# A Nanobody Against Elongation Factor 1-beta

The target is elongation factor 1-beta, or possibly a single domain of it, and the binder is a 121-residue nanobody.

Target sequence: MIVSKLLAVIKILPEDDSVSLDKLKDDLKAALPKGEKDLYVHKFQEEEIAFGLKALKVFVIMPGDYSGGTQPVEDAFAAVKGVGQVDVEIVQTLPG

Starting nanobody: QVQLVESGGGLVQAGGSLRLSCAASGFFDYIYNYRWYRQAPGKEREWVAAISTRDGKTYYADSVKGRFTISRDNAKNTVYLQMNSLKPEDTAVYYCNVLAGPTPGIYQPYWGQGTQVTVSA

The predicted pose of the binder on its target:
Amino acid sequence: MIVSKLLAVIKILPEDDSVSLDKLKDDLKAALPKGEKDLYVHKFQEEEIAFGLKALKVFVIMPGDYSGGTQPVEDAFAAVKGVGQVDVEIVQTLPG
Amino acid sequence: QVQLVESGGGLVQAGGSLRLSCAASGFFDYIYNYRWYRQAPGKEREWVAAISTRDGKTYYADSVKGRFTISRDNAKNTVYLQMNSLKPEDTAVYYCNVLAGPTPGIYQPYWGQGTQVTVSA
Repeated sequence: MIVSKLLAVIKILPEDDSVSLDKLKDDLKAALPKGEKDLYVHKFQEEEIAFGLKALKVFVIMPGDYSGGTQPVEDAFAAVKGVGQVDVEIVQTLPG
Repeated sequence: QVQLVESGGGLVQAGGSLRLSCAASGFFDYIYNYRWYRQAPGKEREWVAAISTRDGKTYYADSVKGRFTISRDNAKNTVYLQMNSLKPEDTAVYYCNVLAGPTPGIYQPYWGQGTQVTVSA
């Protein structure tokens, strides 16, 4: 049986303006749960918020039947040093 | 359209229990998951628990493991949070959240208004 994949767009707000976005990207990738080859960060987008503050949009690919859905990823990201807030913006099934 | 209504909050002594409910209503046919969040005064909103509609598995933040239990009633589109052994640090507004949509394969977050839980020493 072929399992569809999901795209989860997760917005990360840094704790404050001292957080290096480049380091944060590396730390977020490293924090992903291990053991699933189809769970990975597809890309990042930096998004300016007012007054020079930036957030990260993290585009995560995962199996459609991943246990817990996006929750294990959200928990892992929330535990990364420098992360202030983790919000799922959308979860979308990719066309098969 | 989509409405989430939390209930069951209140004032309780430390060591006590409360059961929160979140009833979902409106025109959404596809729910990806149910989640509970909380926000204490002056703090950022933090995730508490989640239940997957696909396999029924439950997930908990470390701070509540063993004390809180999330469950759902499929027939009522209702999710519950049983909170036992409450501590003053559990004091917060608790929010229900769902990822849902009217179309299969596209899910967006919906939030309730929150219910206050206050745990006195």

Every structure and outcome here comes from computation, and no affinity has been measured. Residues are numbered sequentially along each chain, without an antibody numbering scheme.

The starting design lies across strands, a loop and a helix of the target. Its CDR3 runs beside the target strand at Ile90 to Thr93, pairing backbone to backbone. CDR2 meets the target loop at Gly64 to Gly68, while CDR1 reaches both target Leu6 and the helix at Glu74. In the nanobody framework, Trp47 rests against target Asp75 and Arg45 forms a salt bridge with target Asp87.

Each mutant is built on, and compared with, the working design, the best found up to that point.

## 1. Arg35 to Lys and Tyr107 to Trp

In the nanobody, Arg35 of CDR1 forms a salt bridge with target Glu74. Tyr107 of CDR3 lies against target Val91 and shares a backbone hydrogen bond with it. The prediction for this pair is strongly favorable, and the mutant becomes the working design.

Lys35 keeps the salt bridge. Trp107 keeps the backbone bond and spreads over target Val91, Gln92 and Thr93. Nanobody Tyr32 gains a hydrogen bond to the backbone of target Thr70, although Tyr59 loses its hydrogen bonds to the target loop. The broader indole plausibly buries more of the strand, but the credit cannot be divided between the mutations.

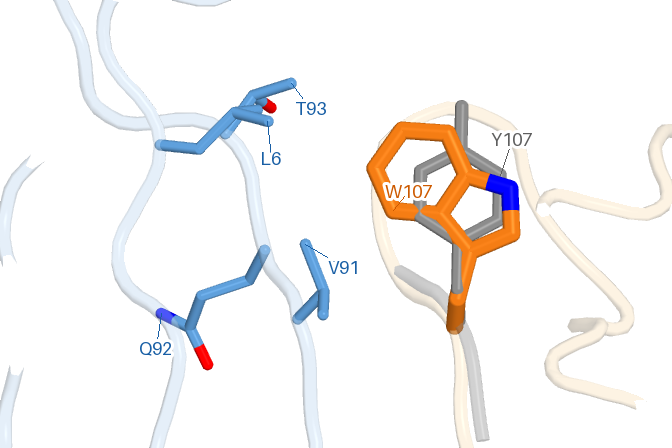
Tyr107 to Trp beside target Leu6, Val91, Gln92 and Thr93, with the old side chain gray, the new one orange and target residues blue. Here and below, any dashes link polar atoms that lie close in one sampled model; the text counts only contacts that most of the models share.

## 2. Gly105 to Gln and Ile106 to Asp

In CDR3, Gly105 makes a backbone hydrogen bond with target Thr93, and Ile106 leans against target Ile90. With these mutations, predicted affinity drops sharply, and the working design stands.

The mutant cannot be placed reliably on the target. A carboxylate is costly to strip of water beside a hydrocarbon such as target Ile90, which makes Asp106 a reasonable suspect, though Gln105 may contribute.

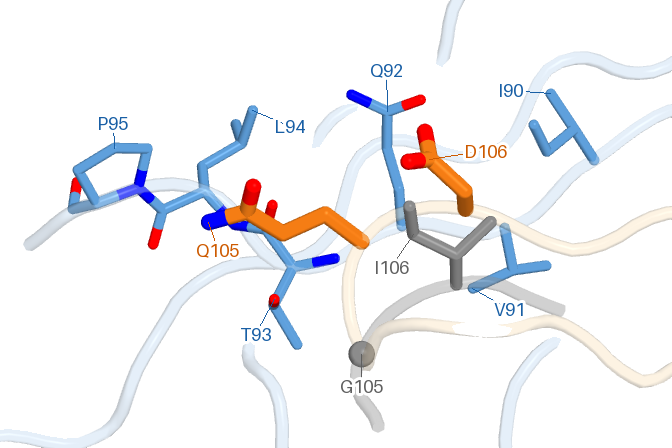
Gly105 to Gln and Ile106 to Asp, laid onto the working design's pose beside target Ile90 through Pro95.

## 3. Gly105 to Asn

Nanobody Gly105, having no side chain, holds target Thr93 through the backbone alone. Asparagine here appears to help predicted binding, and it is carried forward.

Asn105 retains the backbone pairing and adds a further hydrogen bond to target Thr93. Its short amide probably secures this end of the paired strands.

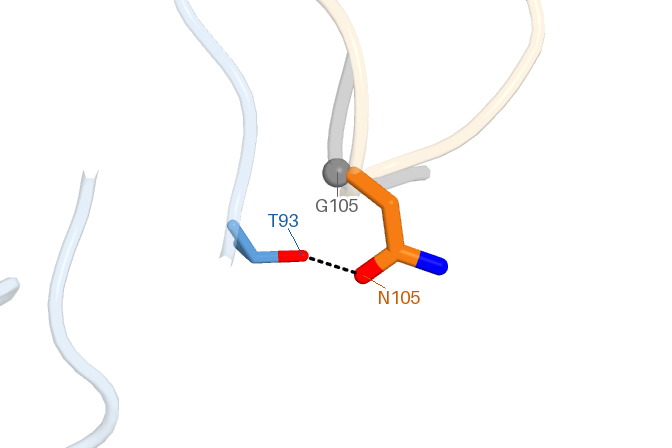
Gly105 to Asn beside target Thr93.

## 4. Leu99 to Thr

Leu99 of CDR3 nestles against target Val88 and Val91 in the working design. Swapping in threonine is expected to leave a much weaker binder, so leucine stays.

Thr99 keeps no consistent contact with the target. Shorter and more polar, it probably leaves the hydrophobic surface of these valines uncovered.

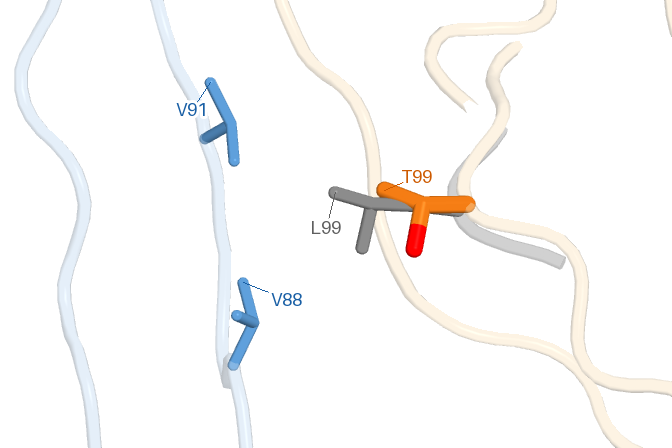
Leu99 to Thr beside target Val88 and Val91.

## 5. Leu99 to Ile

Here an isomer replaces nanobody Leu99 against target Val88 and Val91. For this mutant, the computed strength of binding shrinks greatly, and the mutation is dropped.

Ile99 touches target Val88 but misses Val91, and a new contact between nanobody Asp55 and target Ser67 does not compensate. Isoleucine and threonine both branch next to the backbone, whereas leucine branches farther out. The site therefore seems to need leucine's shape as well as its hydrophobicity.

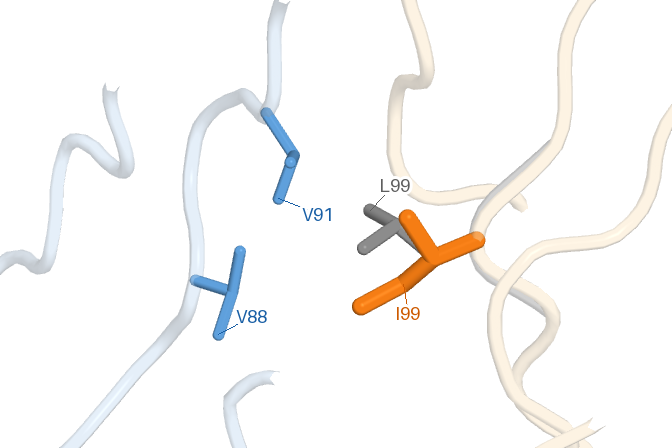
Leu99 to Ile beside target Val88 and Val91.

## 6. Tyr32 to Trp and Ser52 to Tyr

Tyr32 of CDR1 contacts target Leu6, Gly69, Thr70 and Val91 and hydrogen-bonds to the Thr70 backbone. Ser52 of CDR2 touches target Gly68. Together the mutations are predicted to be unfavorable, and neither is kept.

Trp32 holds the same neighbors, while Tyr52 reaches the target helix and hydrogen-bonds to Thr70, Gln71 and Glu74. However, nanobody Ala50 loses target Gln71, and nanobody Asp55 loses its hydrogen bonds to target Ser67 and Gly68. The larger rings may displace CDR2, though either could be responsible. New hydrogen bonds do not guarantee a net gain.

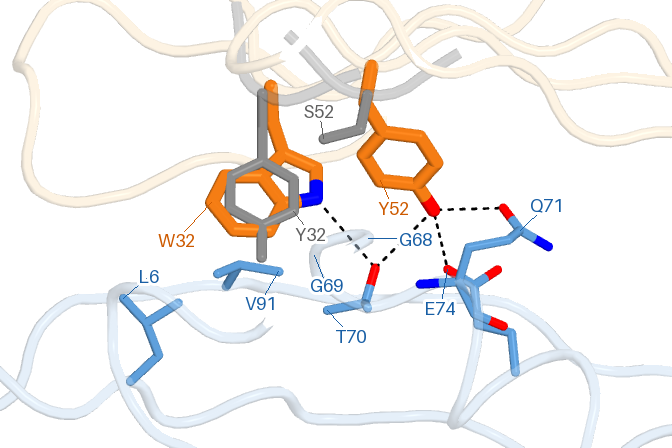
Tyr32 to Trp and Ser52 to Tyr among target Leu6, Gly68, Gly69, Thr70, Gln71, Glu74 and Val91.

## 7. Ser52 to His

Nanobody Ser52 has its small side chain against target Gly68. With histidine in its place, predicted affinity climbs, and this mutant becomes the working design.

His52 lies against target Gly68 and Gly69 and hydrogen-bonds to the Gly69 backbone. Nearby, nanobody Arg54 touches target Asp65, while hydrogen bonds from CDR2 to target Gly64 and Ser67 disappear. Glycines leave the backbone exposed, and a compact, polar ring probably covers it better than serine does.

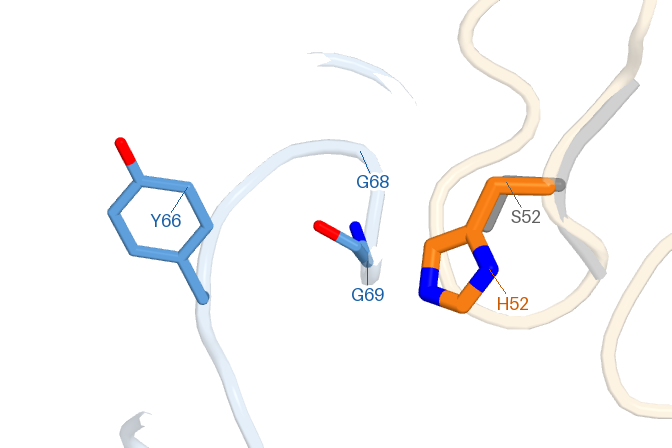
Ser52 to His beside target Tyr66, Gly68 and Gly69.

## 8. Lys35 to Leu

Nanobody Lys35 pairs its positive charge with Glu74 on the target helix. Leucine appears to hurt predicted binding severely, so lysine is retained.

No dependable arrangement of the complex emerges. Leucine cannot form the salt bridge and would probably leave the target carboxylate against a nonpolar surface.

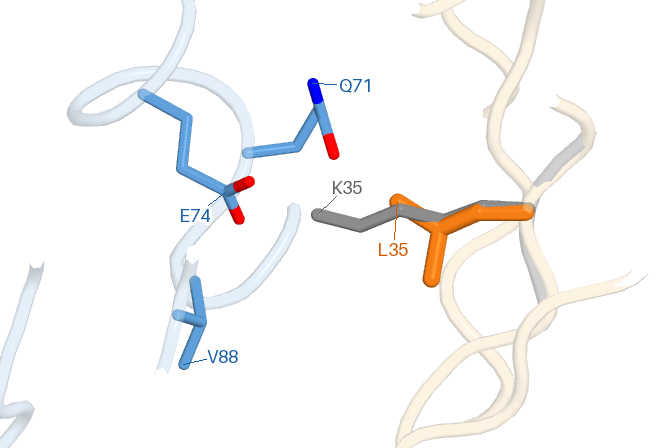
Lys35 to Leu, laid onto the working design's pose near target Gln71, Glu74 and Val88.

## 9. Tyr59 to Leu

Tyr59 of CDR2 now rests against target Gly68, Gln71 and Pro72. Substituting leucine is expected to leave about as good a binder, and the working design keeps tyrosine.

Leu59 contacts only target Gln71. Nanobody Lys35 gains a hydrogen bond to that glutamine and Lys57 meets target Gly68, perhaps offsetting the lost ring. Nanobody His52 also loses its hydrogen bond to target Gly69, so that bond alone is unlikely to explain the value of histidine.

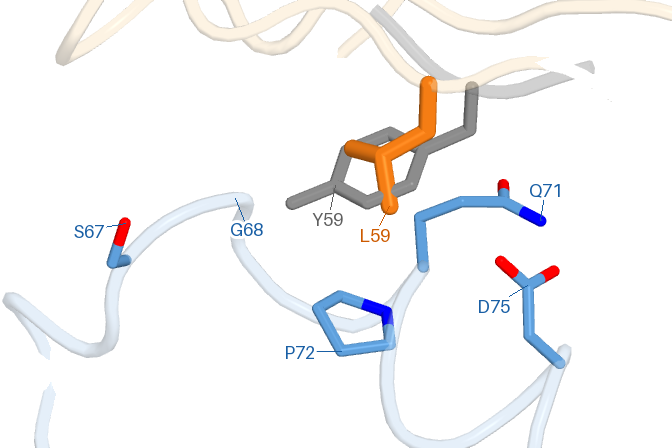
Tyr59 to Leu near target Ser67, Gly68, Gln71, Pro72 and Asp75.

## 10. Arg54 to Gly and Ile106 to Val

Nanobody Arg54 lies against Asp65 in the target loop, and Ile106 against Ile90 on the target strand. For the double mutant, the modelled strength of binding is essentially unchanged, and neither mutation is adopted.

Gly54 has no lasting target contact, Val106 still touches target Ile90, and nanobody Lys57 meets target Gly68. Unless the effects cancel, the arginine contributes little and a smaller hydrophobic residue suffices at position 106.

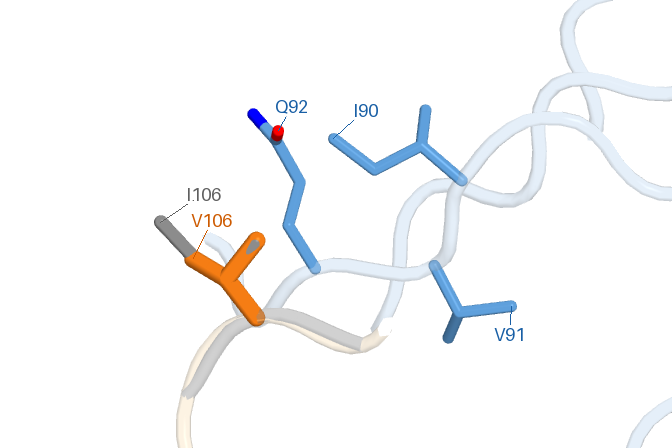
Ile106 to Val beside target Ile90, Val91 and Gln92.

## 11. His52 to Arg

Nanobody His52 covers target Gly68 and Gly69 and hydrogen-bonds to the latter's backbone. The prediction for arginine is strongly unfavorable, and histidine remains.

Arg52 leaves the glycines and bonds to the backbone of target Tyr66. Nanobody Tyr32 also loses its packing against target Gly69, Thr70 and Val91. The long, charged side chain seems to fit the loop poorly and unsettle CDR1, outweighing small gains elsewhere.

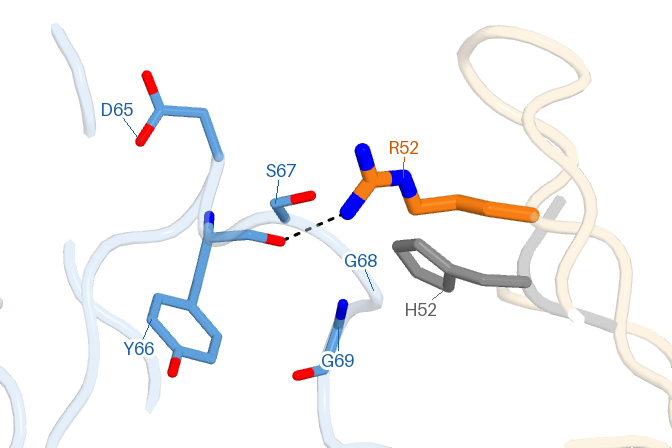
His52 to Arg beside target Asp65, Tyr66, Ser67, Gly68 and Gly69.

## 12. Ile106 to Tyr

Nanobody Ile106 makes a hydrophobic contact with target Ile90. Where tyrosine replaces it, predicted affinity is roughly preserved, and the working design is unchanged.

Tyr106 touches target Ile90 and Gln92, but nanobody Trp107 loses target Leu6 and nanobody Gln108 loses target Ile90. Gains and losses may balance. The position appears to accept nonpolar surfaces of quite different sizes.

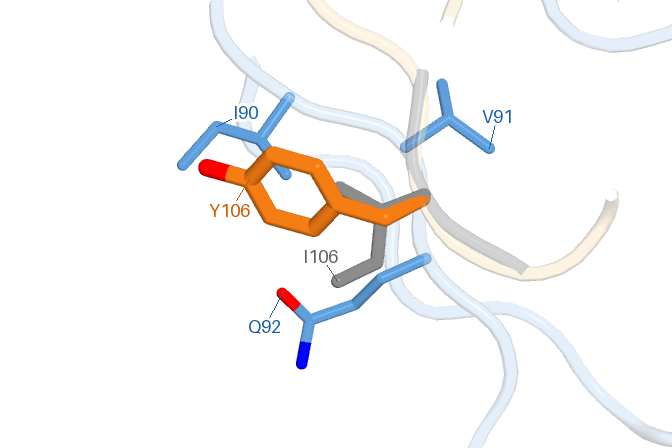
Ile106 to Tyr beside target Ile90, Val91 and Gln92.

## 13. Lys35 to Arg and Asp55 to Gly

Nanobody Lys35 forms the salt bridge with target Glu74, and Asp55 of CDR2 hydrogen-bonds to the backbone of target Gly68. This combination appears to damage predicted binding badly and is set aside.

The model finds no trustworthy placement for the mutant. Arginine made the salt bridge in the starting design, so its charge is suitable. Its bulk may fit the altered interface less well, or Gly55 may loosen CDR2, and the mutant cannot distinguish these explanations.

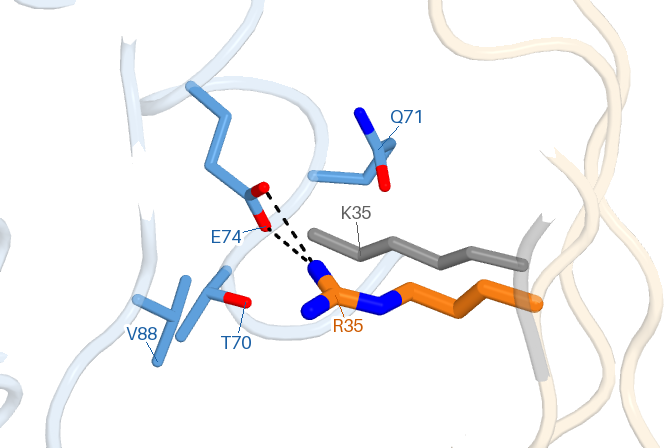
Lys35 to Arg near target Thr70, Gln71, Glu74 and Val88.

## 14. Asn33 to Ser and Tyr59 to Arg

Asn33 of CDR1 only grazes target Thr70 and Glu74, while nanobody Tyr59 contacts target Gly68, Gln71 and Pro72. Introducing serine and arginine is expected to give a comparable binder, so the working design stays.

Ser33 makes no persistent target contact. Arg59 keeps target Gln71 and Pro72 and adds a salt bridge with Asp75, while nanobody His52 loses its bond to target Gly69. The new ion pair may gain little over the interactions with water that it replaces.

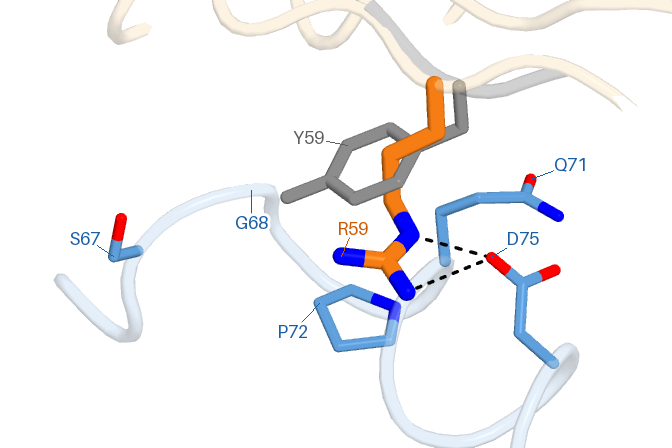
Tyr59 to Arg near target Ser67, Gly68, Gln71, Pro72 and Asp75.

## 15. Trp107 to Glu

Nanobody Trp107 now spans target Leu6, Val91, Gln92 and Thr93, with its backbone bonded to Val91. For the glutamate mutant, the predicted strength of binding falls steeply, and tryptophan is kept.

The complex has no well-defined predicted geometry. Glutamate removes the broad ring and would bring a charge up to target Leu6 and Val91, both likely penalties.

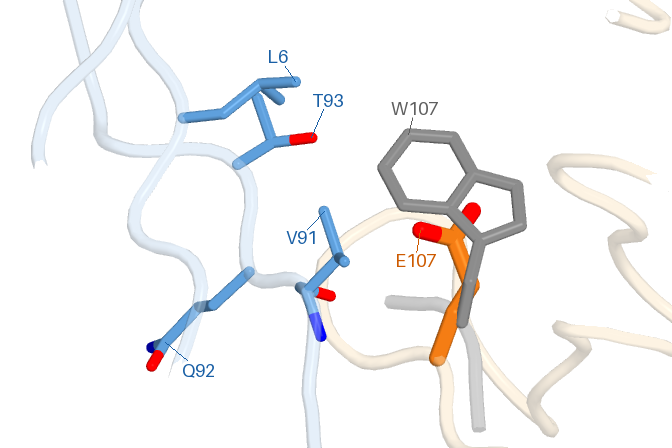
Trp107 to Glu beside target Leu6, Val91, Gln92 and Thr93.

## 16. His52 to Ser and Trp107 to His

Nanobody His52 covers target Gly68 and Gly69, and Trp107 covers target Leu6 and Val91 to Thr93. The pair is predicted to be strongly unfavorable and is not carried forward.

Ser52 touches only target Gly68. His107 keeps the backbone bond to target Val91 but none of the packing, and nanobody Asn105 loses its extra hydrogen bond to target Thr93. Serine at 52 gives up the gain of mutant 7. The larger loss here suggests that the small ring at 107 costs something too.

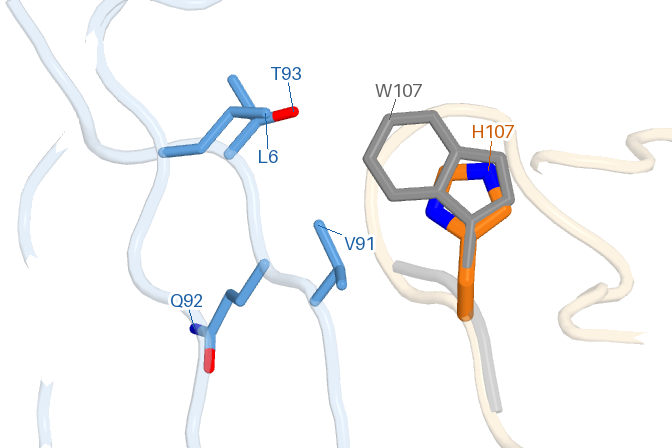
Trp107 to His beside target Leu6, Val91, Gln92 and Thr93.

## The final design

The best design is mutant 7, which carries Arg35 to Lys, Ser52 to His, Gly105 to Asn and Tyr107 to Trp. Its interface is modelled with confidence, and it is predicted to bind far better than the starting nanobody.

Final nanobody: QVQLVESGGGLVQAGGSLRLSCAASGFFDYIYNYKWYRQAPGKEREWVAAIHTRDGKTYYADSVKGRFTISRDNAKNTVYLQMNSLKPEDTAVYYCNVLAGPTPNIWQPYWGQGTQVTVSA

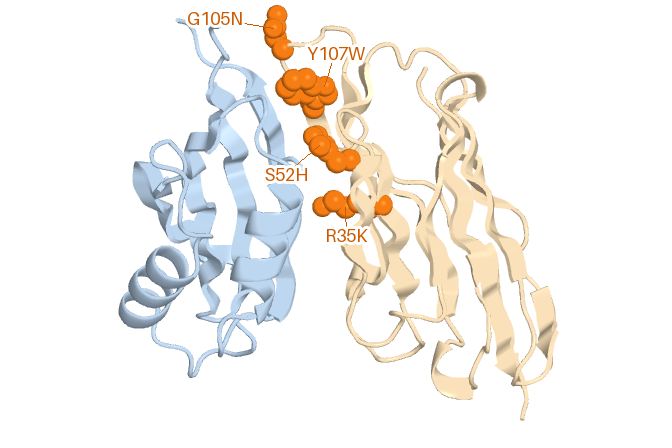
The whole final complex, with the target pale blue, the nanobody pale orange and side chains that differ from the start as orange spheres.

## What this target wants

Along the target strand, the predictions favor a CDR3 that pairs with the backbone of Val91 and Thr93 and covers the neighboring hydrophobic surface. The preferred nanobody residues are leucine at 99, a short amide at 105 and a broad aromatic ring at 107. Tyr32 accompanies them, linking the same surface to the start of the target helix.

On the helix, the predictions favor a positive partner for target Glu74, with lysine at nanobody position 35 the best supported. Over target Gly68 and Gly69, they favor the compact histidine ring at position 52. Nanobody positions 59 and 106 allow more variety, as probably do 33 and 54.

The predictions argue against threonine or isoleucine at 99, a nonpolar residue at 35, arginine at 52 and glutamate at 107. Asp106, Gly55, His107 and the Trp32 and Tyr52 pair also warrant caution, although each mutation appears only alongside another.